Serial substitutions in a nanobody against an ATP-binding protein from unclassified Synechococcus

The target is an ATP-binding protein from unclassified Synechococcus, possibly a single domain of it: MRDSIGGKELGSIEAPASMDQWDHFIDFATEHIHRVIADESRAYKLKLAYEELISNIIRAANANKSVADKDAKLAVSLMLRNEDGEPWLVLRTSDTGIQFNPNFNQGPPFDTNQPVHERKIGGLGIFLIEQSVDKVSYDWINGNNVYELCMACNPEVVKQP
The starting nanobody, numbered like the target by simple position along the chain shown: DVQLVESGGGVVQPGGSLRLSCVASGYSISKLYMGWYRQAPGKEREKVAHILAYDFTSYADSAKGRFTISRDESKNTVYLQMNSLRPEDTAAYYCRAVRLRTNEAYWGQGTLVTVSS

This is the structural model for those sequences.
Amino acid sequence: MRDSIGGKELGSIEAPASMDQWDHFIDFATEHIHRVIADESRAYKLKLAYEELISNIIRAANANKSVADKDAKLAVSLMLRNEDGEPWLVLRTSDTGIQFNPNFNQGPPFDTNQPVHERKIGGLGIFLIEQSVDKVSYDWINGNNVYELCMACNPEVVKQP
Amino acid sequence: DVQLVESGGGVVQPGGSLRLSCVASGYSISKLYMGWYRQAPGKEREKVAHILAYDFTSYADSAKGRFTISRDESKNTVYLQMNSLRPEDTAAYYCRAVRLRTNEAYWGQGTLVTVSS
């Protein structure tokens, strides 16, 4: 656990959780991902998962707002850390919105009789995130939702001469 | 094509030090995921150390605290400083590069390191 704190922060951004900040959140992550994830397909999958996560956080922050609730904040940081001698890129978000545990790693919704509306609101977006990255996690810390998306930097492909 | 040429191997006593160099040509090391691997006779090739963007490094457990990977972009060269060498470090040491975006891997010919009295 504490070795992830011993990792290297590549950058961070904090801004209101709103769609008018969309380009800032997306542009912040894009360059870093491409510099450390060697496989283009894997880099693209991480970007898609990140976009879906940011979109979900922003939508949740705006779902029941009065004008006075416009202050929800979203912080995003990217870090490199070592796990078992391999470098990993960790994308961490923290938001002050209403608590929402997506129950990562539970698999698809229970059965096909669930209303599509319920699955689409929580299930499809969450499932897409899980399928696109190597690891995901959620915690509720000090009144914030904290999500981590993790991707191993080094592909296992080796070509012999 | 990326070409990698290692140098700096040799024979050294236990507890000694060596510095390996890997000169890359055909591509900038700033756009490569670089590393060192080694292969002892009769064993599989194993990771020793990696260096990526932001000079972020990672090491196999057997190398931590004794080996340091570094790079010099102006010379397009990656180094492995090996200290406190042990007989079990005896191996051929290979430089490896992976091109970003394409995920293509390239290997050098290797440089031999022998640790013996």
Structures and binding effects here are both model predictions, and experiments might show something different.

The first design, Y33S/R101I, was predicted to impair binding strongly relative to the parent, here the starting nanobody, which was retained. In the parent, Tyr33 in CDR1 packed against target residues Pro87, Cys153 and Asn154. Arg101 in CDR3 formed a salt bridge with target Glu40 and a backbone-to-backbone hydrogen bond with Ala38. The model found no reliable placement for the variant. Serine may offer too little nonpolar surface at position 33, but the two effects cannot be separated.

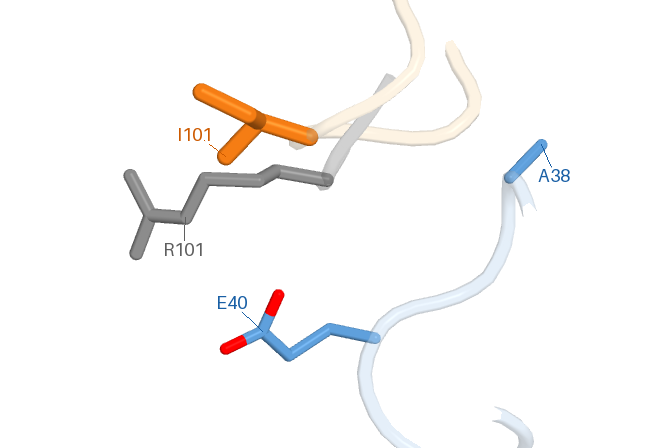
R101I laid onto the parent's pose, with the old side chain gray, the new one orange, and target residues Ala38 and Glu40 blue. Here and below, any dashes link polar atoms that lie close in one sampled model; some don't hold up in repeat predictions, and the text doesn't count them.

Y54W/R101Y changed CDR2 and CDR3, and predicted affinity decreased greatly; the parent stayed in place. Tyr54 packed on target residues Leu10, His32, Arg35 and Val36, its side chain hydrogen-bonded to His32, and its backbone hydrogen-bonded to Lys8. The variant's placement was not reliable. Tryptophan is larger than tyrosine and lacks its hydroxyl, which may suit this site poorly, though the change at 101 could also have contributed.

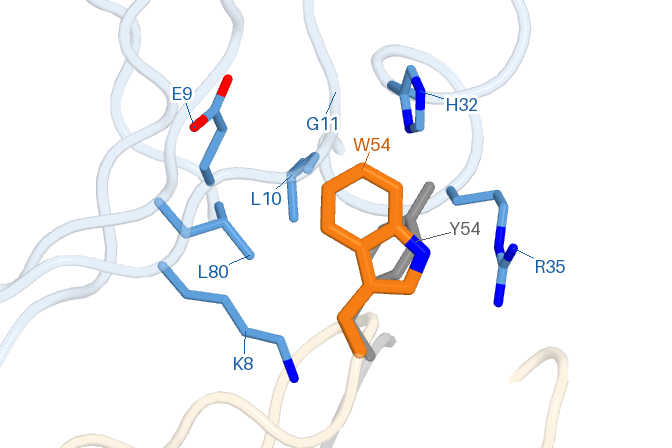
Y54W laid onto the parent's pose, near target residues Lys8, Leu10, His32 and Arg35.

F56L, a single substitution in CDR2, was predicted to diminish binding by a large margin, so the parent was unchanged. Phe56 lay against target residues Lys8, Leu80, Arg81, Asn82 and Pro87. With leucine, the complex had no dependable predicted arrangement. Leucine is also nonpolar but is smaller and has no aromatic ring, so the broad, flat surface of phenylalanine was probably important here.

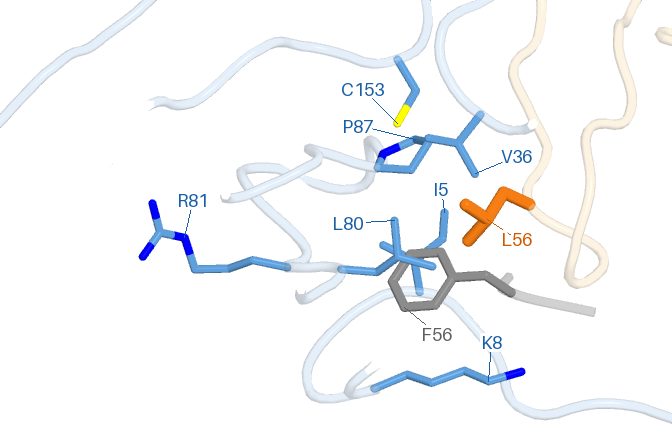
Close-up of F56L, near target residues Lys8, Leu80, Arg81 and Pro87.

With Y54F/V98I, predicted binding was greatly reduced, and neither substitution was kept. Phenylalanine preserves the ring of Tyr54 but removes the hydroxyl, and with it the means to hydrogen-bond to target His32 through the side chain. Val98 in CDR3 had only a marginal contact with target Ala38. Loss of the hydroxyl is a plausible cause, but the pairing leaves this unproven, and the variant's pose was too uncertain to compare contacts.

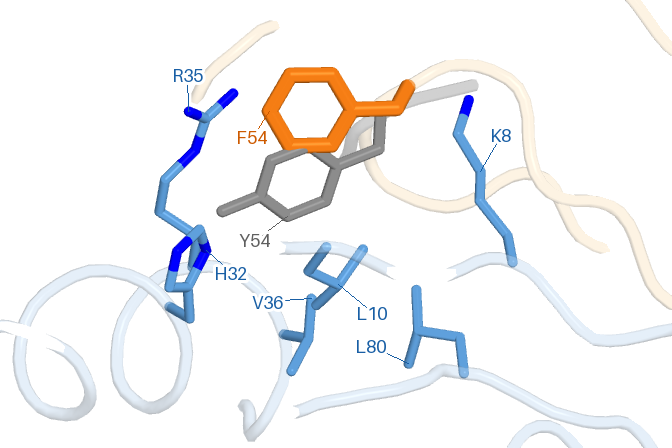
Y54F laid onto the parent's pose, near target residues Lys8, Leu10, His32 and Arg35.

Y59P, near the end of CDR2, was predicted to impair binding, though less severely than the designs above. The parent was retained. Residue 59 made only slight contact with target Gly85 before and after the substitution. The visible loss was next door, where the side chain of Ser58 no longer hydrogen-bonded to the backbone of Gly85. Proline restricts the backbone, which may have disturbed this neighbor.

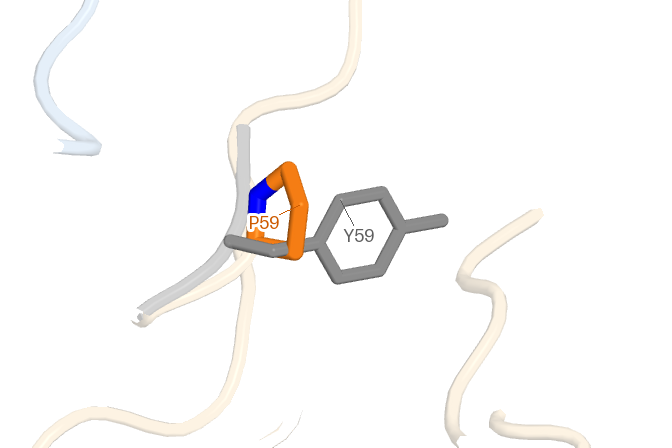
Close-up of Y59P, with no target residue close enough to be drawn.

T57S, also in CDR2, caused a large decrease in predicted affinity, and Thr57 was kept. Its contribution to the interface was a backbone hydrogen bond to target Asn82. Serine keeps the hydroxyl and loses only a methyl group, yet the model no longer placed the complex reliably. The contacts do not explain so large an effect from so small a change.

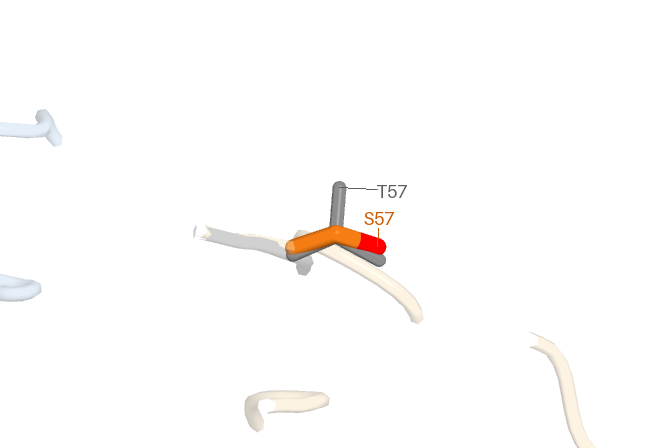
T57S laid onto the parent's pose, with no target residue close enough to be drawn.

A53S/Y54P altered two adjacent CDR2 residues and was predicted to impair binding strongly; the parent remained as it was. Ala53 packed on target Arg35, beside the more extensive contacts of Tyr54. No trustworthy pose emerged for the variant. Proline has neither the aromatic ring nor the hydroxyl of tyrosine, a likely handicap, but the share due to serine at 53 is unknown.

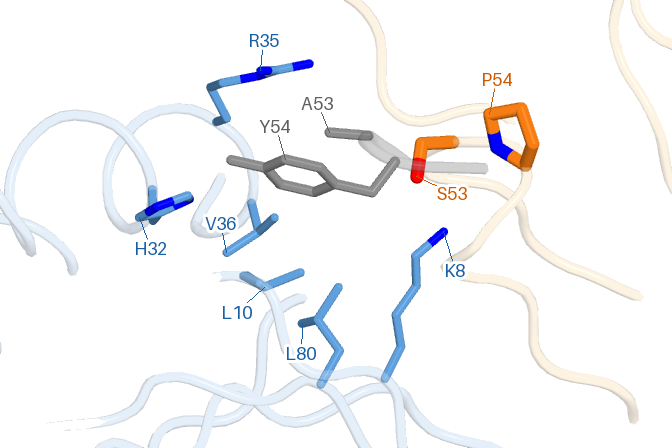
A53S/Y54P laid onto the parent's pose, near target residues Lys8, Leu10, His32 and Arg35.

A53G tested position 53 alone, and predicted binding was greatly reduced. Alanine was therefore kept. The substitution removes just the methyl group that rested against target Arg35, and the variant lacked a reliable pose. Glycine also makes the backbone more flexible, which may have loosened the loop, although the contacts alone do not settle the matter.

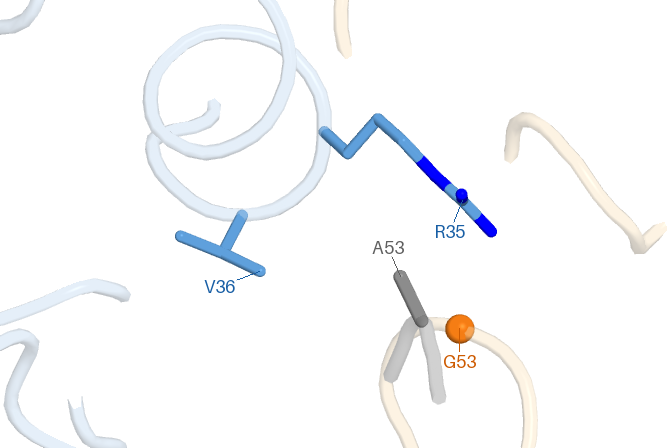
A53G laid onto the parent's pose, near target residues Arg35 and Val36.

Y33I/L100I, in CDR1 and CDR3, was predicted to improve binding, and both substitutions were carried into the new parent. Ile33 kept its packing on target Cys153 but lost that on Pro87 and Asn154. Ile100 kept Arg35 and Ala38 and added Val36. The side chain of His50 gained a hydrogen bond to the Gly85 backbone, while Ala53 lost its packing on Arg35 and Thr57 its hydrogen bond to Asn82. Isoleucine's nonpolar, branched shape may suit these sites, but the gain cannot be assigned to either one.

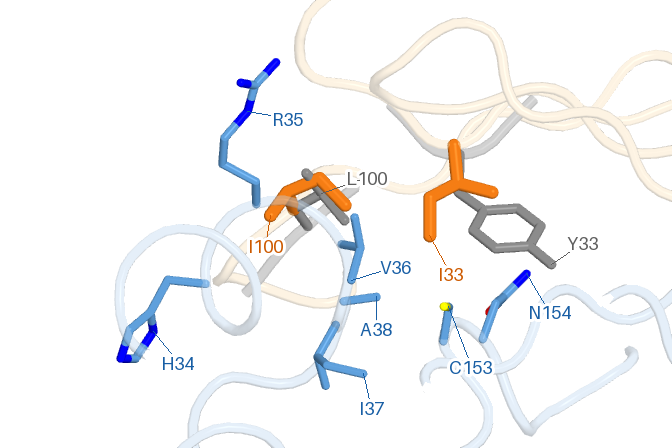
Close-up of Y33I/L100I, near target residues Arg35, Val36, Ala38 and Cys153.

S58R, in CDR2, was predicted to diminish binding greatly, and the parent kept serine. Ser58 packed on target residues Asn82, Gly85 and Pro87, and its side chain hydrogen-bonded to the backbone of Gly85. The arginine variant had no dependable pose. A long, charged side chain was probably too bulky for a place occupied by a small polar one.

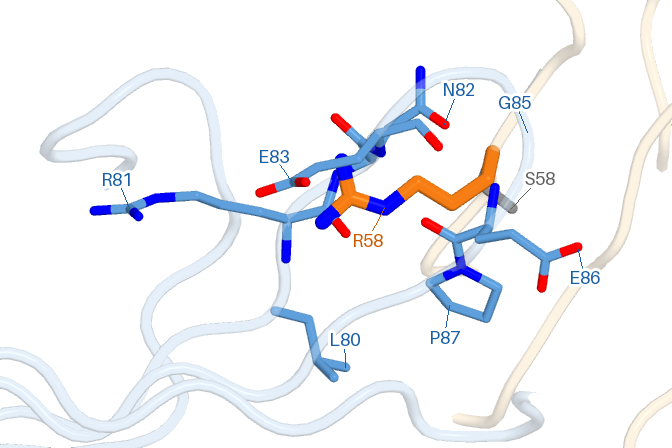
S58R laid onto the parent's pose, near target residues Asn82, Gly85, Glu86 and Pro87.

For R101G in CDR3, predicted affinity increased, and glycine entered the parent. The salt bridge with target Glu40 disappeared, but the backbone-to-backbone hydrogen bonds with Ala38 and Glu40 remained. The binder's Arg96 and Asn103 each gained a hydrogen bond to target Asn154. The arginine side chain therefore appears dispensable, with the backbone pairing providing the more useful contact at this position.

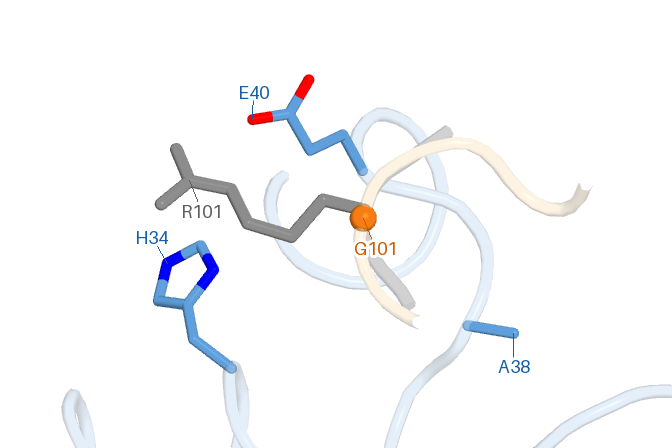
Close-up of R101G, near target residues His34, Ala38 and Glu40.

S58T/G101R left predicted binding essentially unchanged, and the parent was kept, with Ser58 and Gly101. Thr58 preserved the serine's contacts and added packing on target Glu86. Arg101 restored the salt bridge with Glu40 and packed on His34. Against this, backbone hydrogen bonds from Tyr59 to Asn82 and from Asp61 to Asp84 were lost. These gains and losses may have offset one another.

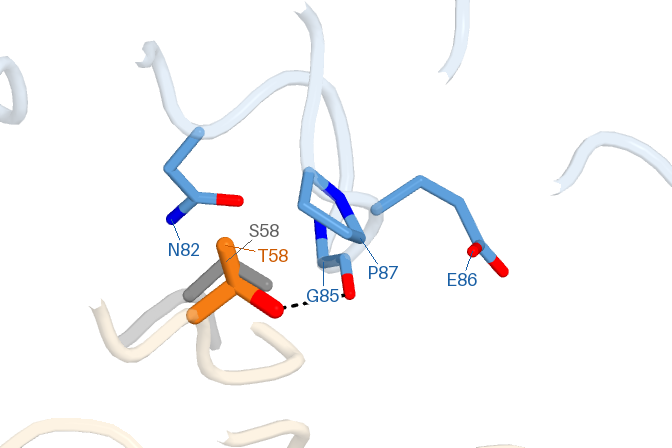
Close-up of S58T, near target residues Asn82, Gly85, Glu86 and Pro87.

L52P, in CDR2, was predicted to impair binding by a wide margin, and leucine was retained. Leu52 packed on target residues Val36, Pro87 and Cys153, a largely nonpolar patch. The model could not place the proline variant with confidence. Proline is smaller and more rigid than leucine, so it probably filled this patch less well or strained the loop.

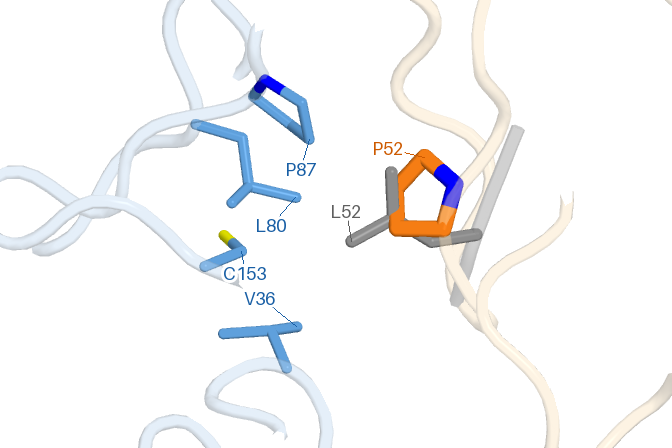
L52P laid onto the parent's pose, near target residues Val36, Pro87 and Cys153.

Y54G examined position 54 on its own, and predicted binding fell sharply, leaving the parent as before. Tyr54 still packed on target residues Lys8, Leu10, His32, Arg35 and Val36, with its hydrogen bond to His32. Glycine has no side chain to supply any of this, and the pose was no longer reliable. The result suggests that the tyrosine side chain is itself essential to the predicted interface.

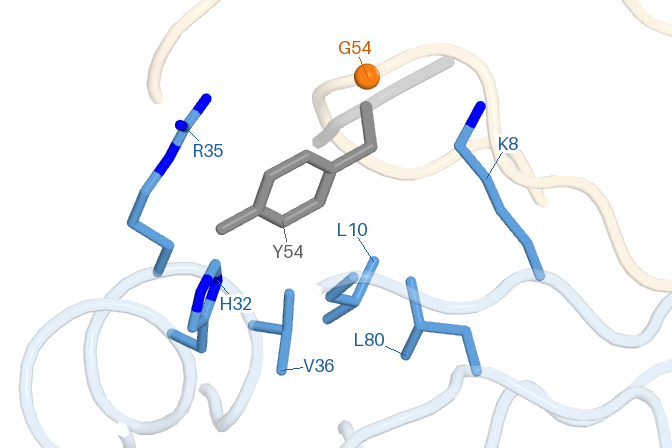
Y54G laid onto the parent's pose, near target residues Lys8, Leu10, His32 and Arg35.

H50M/Y54M, both in CDR2, was predicted to diminish binding strongly, so neither methionine was adopted. Met54 still touched target residues Lys8, Leu10 and Arg35 but lost His32 and Val36. Met50 kept Pro87 and gained Asn154, but lost the hydrogen bond to the Gly85 backbone. Methionine is flexible and nonpolar, and probably cannot replace tyrosine's ring and hydroxyl, though the change at 50 may share the blame.

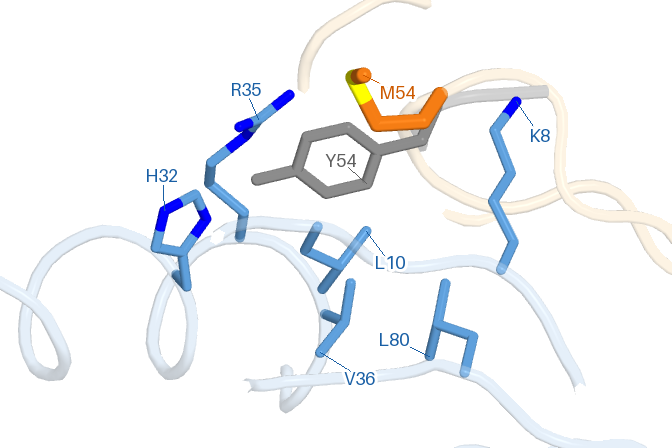
Close-up of Y54M, near target residues Lys8, Leu10, His32 and Arg35.

S58T/A105I, in CDR2 and CDR3, was predicted to boost binding, and both substitutions joined the parent. Thr58 kept the serine's contacts and added Glu86. Residue 105, which had no lasting target contact as alanine, packed on target Pro155 as isoleucine. Val98 also reached Pro155, and His50 hydrogen-bonded to Asn154, while Tyr59 and Asp61 lost backbone hydrogen bonds. Added nonpolar contact at Pro155 may have helped, but the two substitutions were not separated.

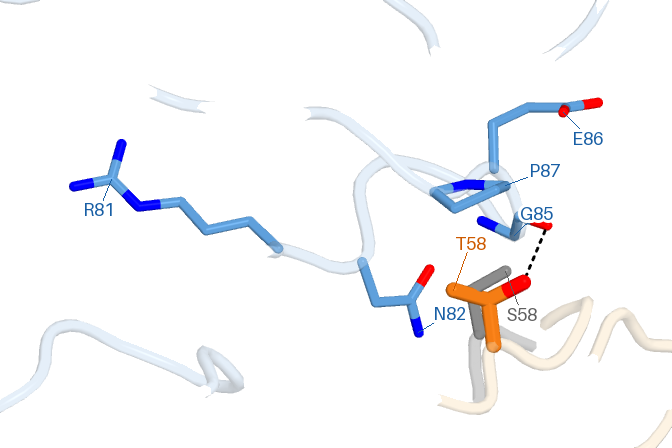
Close-up of S58T, near target residues Asn82, Gly85, Glu86 and Pro87.

L52W/R96K, in CDR2 and CDR3, was predicted to impair binding greatly, and the parent was left intact. Trp52 kept Pro87 and Cys153 and gained Asn154, but lost Val36. Lys96 no longer made the hydrogen bond to Asn154 that Arg96 had made. The whole binder shifted, and Ile33 lost its contacts with Cys153 and Asn154. The larger tryptophan may have forced this shift, but the change at 96 clouds the reading.

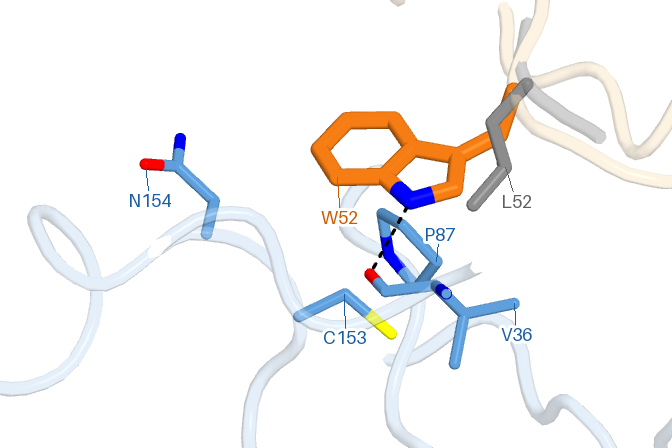
Close-up of L52W, near target residues Val36, Pro87, Cys153 and Asn154.

The best design overall therefore carried Y33I/S58T/L100I/R101G/A105I, and its predicted binding was far better than that of the starting nanobody: DVQLVESGGGVVQPGGSLRLSCVASGYSISKLIMGWYRQAPGKEREKVAHILAYDFTTYADSAKGRFTISRDESKNTVYLQMNSLRPEDTAAYYCRAVRIGTNEIYWGQGTLVTVSS

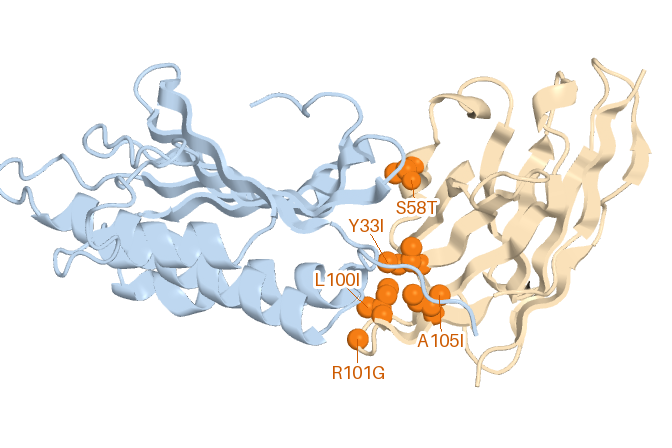
The whole final complex, with the target pale blue, the binder pale orange, and the side chains that differ from the start shown as orange spheres.

Taken together, the predictions favor a binder whose CDR2 presents tyrosine at 54, for the site lined by target residues Lys8, Leu10, His32, Arg35 and Val36. All five replacements there coincided with large losses, although only glycine was tested alone. They also favor phenylalanine at 56, against Leu80, Arg81 and Pro87, and leucine at 52, against Val36, Pro87 and Cys153. Proline at 52 is best avoided; tryptophan is doubtful, having been tried only alongside R96K.

Position 58 favors a small side chain with a hydroxyl, able to reach the Gly85 backbone, and disfavors arginine. Ala53 and Thr57 are best left alone, even though their contacts do not fully explain why, and proline should be avoided at 59. In CDR1 and CDR3, isoleucine at 33 and 100 was favorable as a pair, and isoleucine at 105 was favorable together with threonine at 58. At 101, the predictions favor glycine, which keeps the backbone pairing with Ala38 and Glu40; a charged side chain there seems unnecessary. His50 and Arg96 are sensible to keep for their polar contacts with Gly85 and Asn154, but neither was tested alone.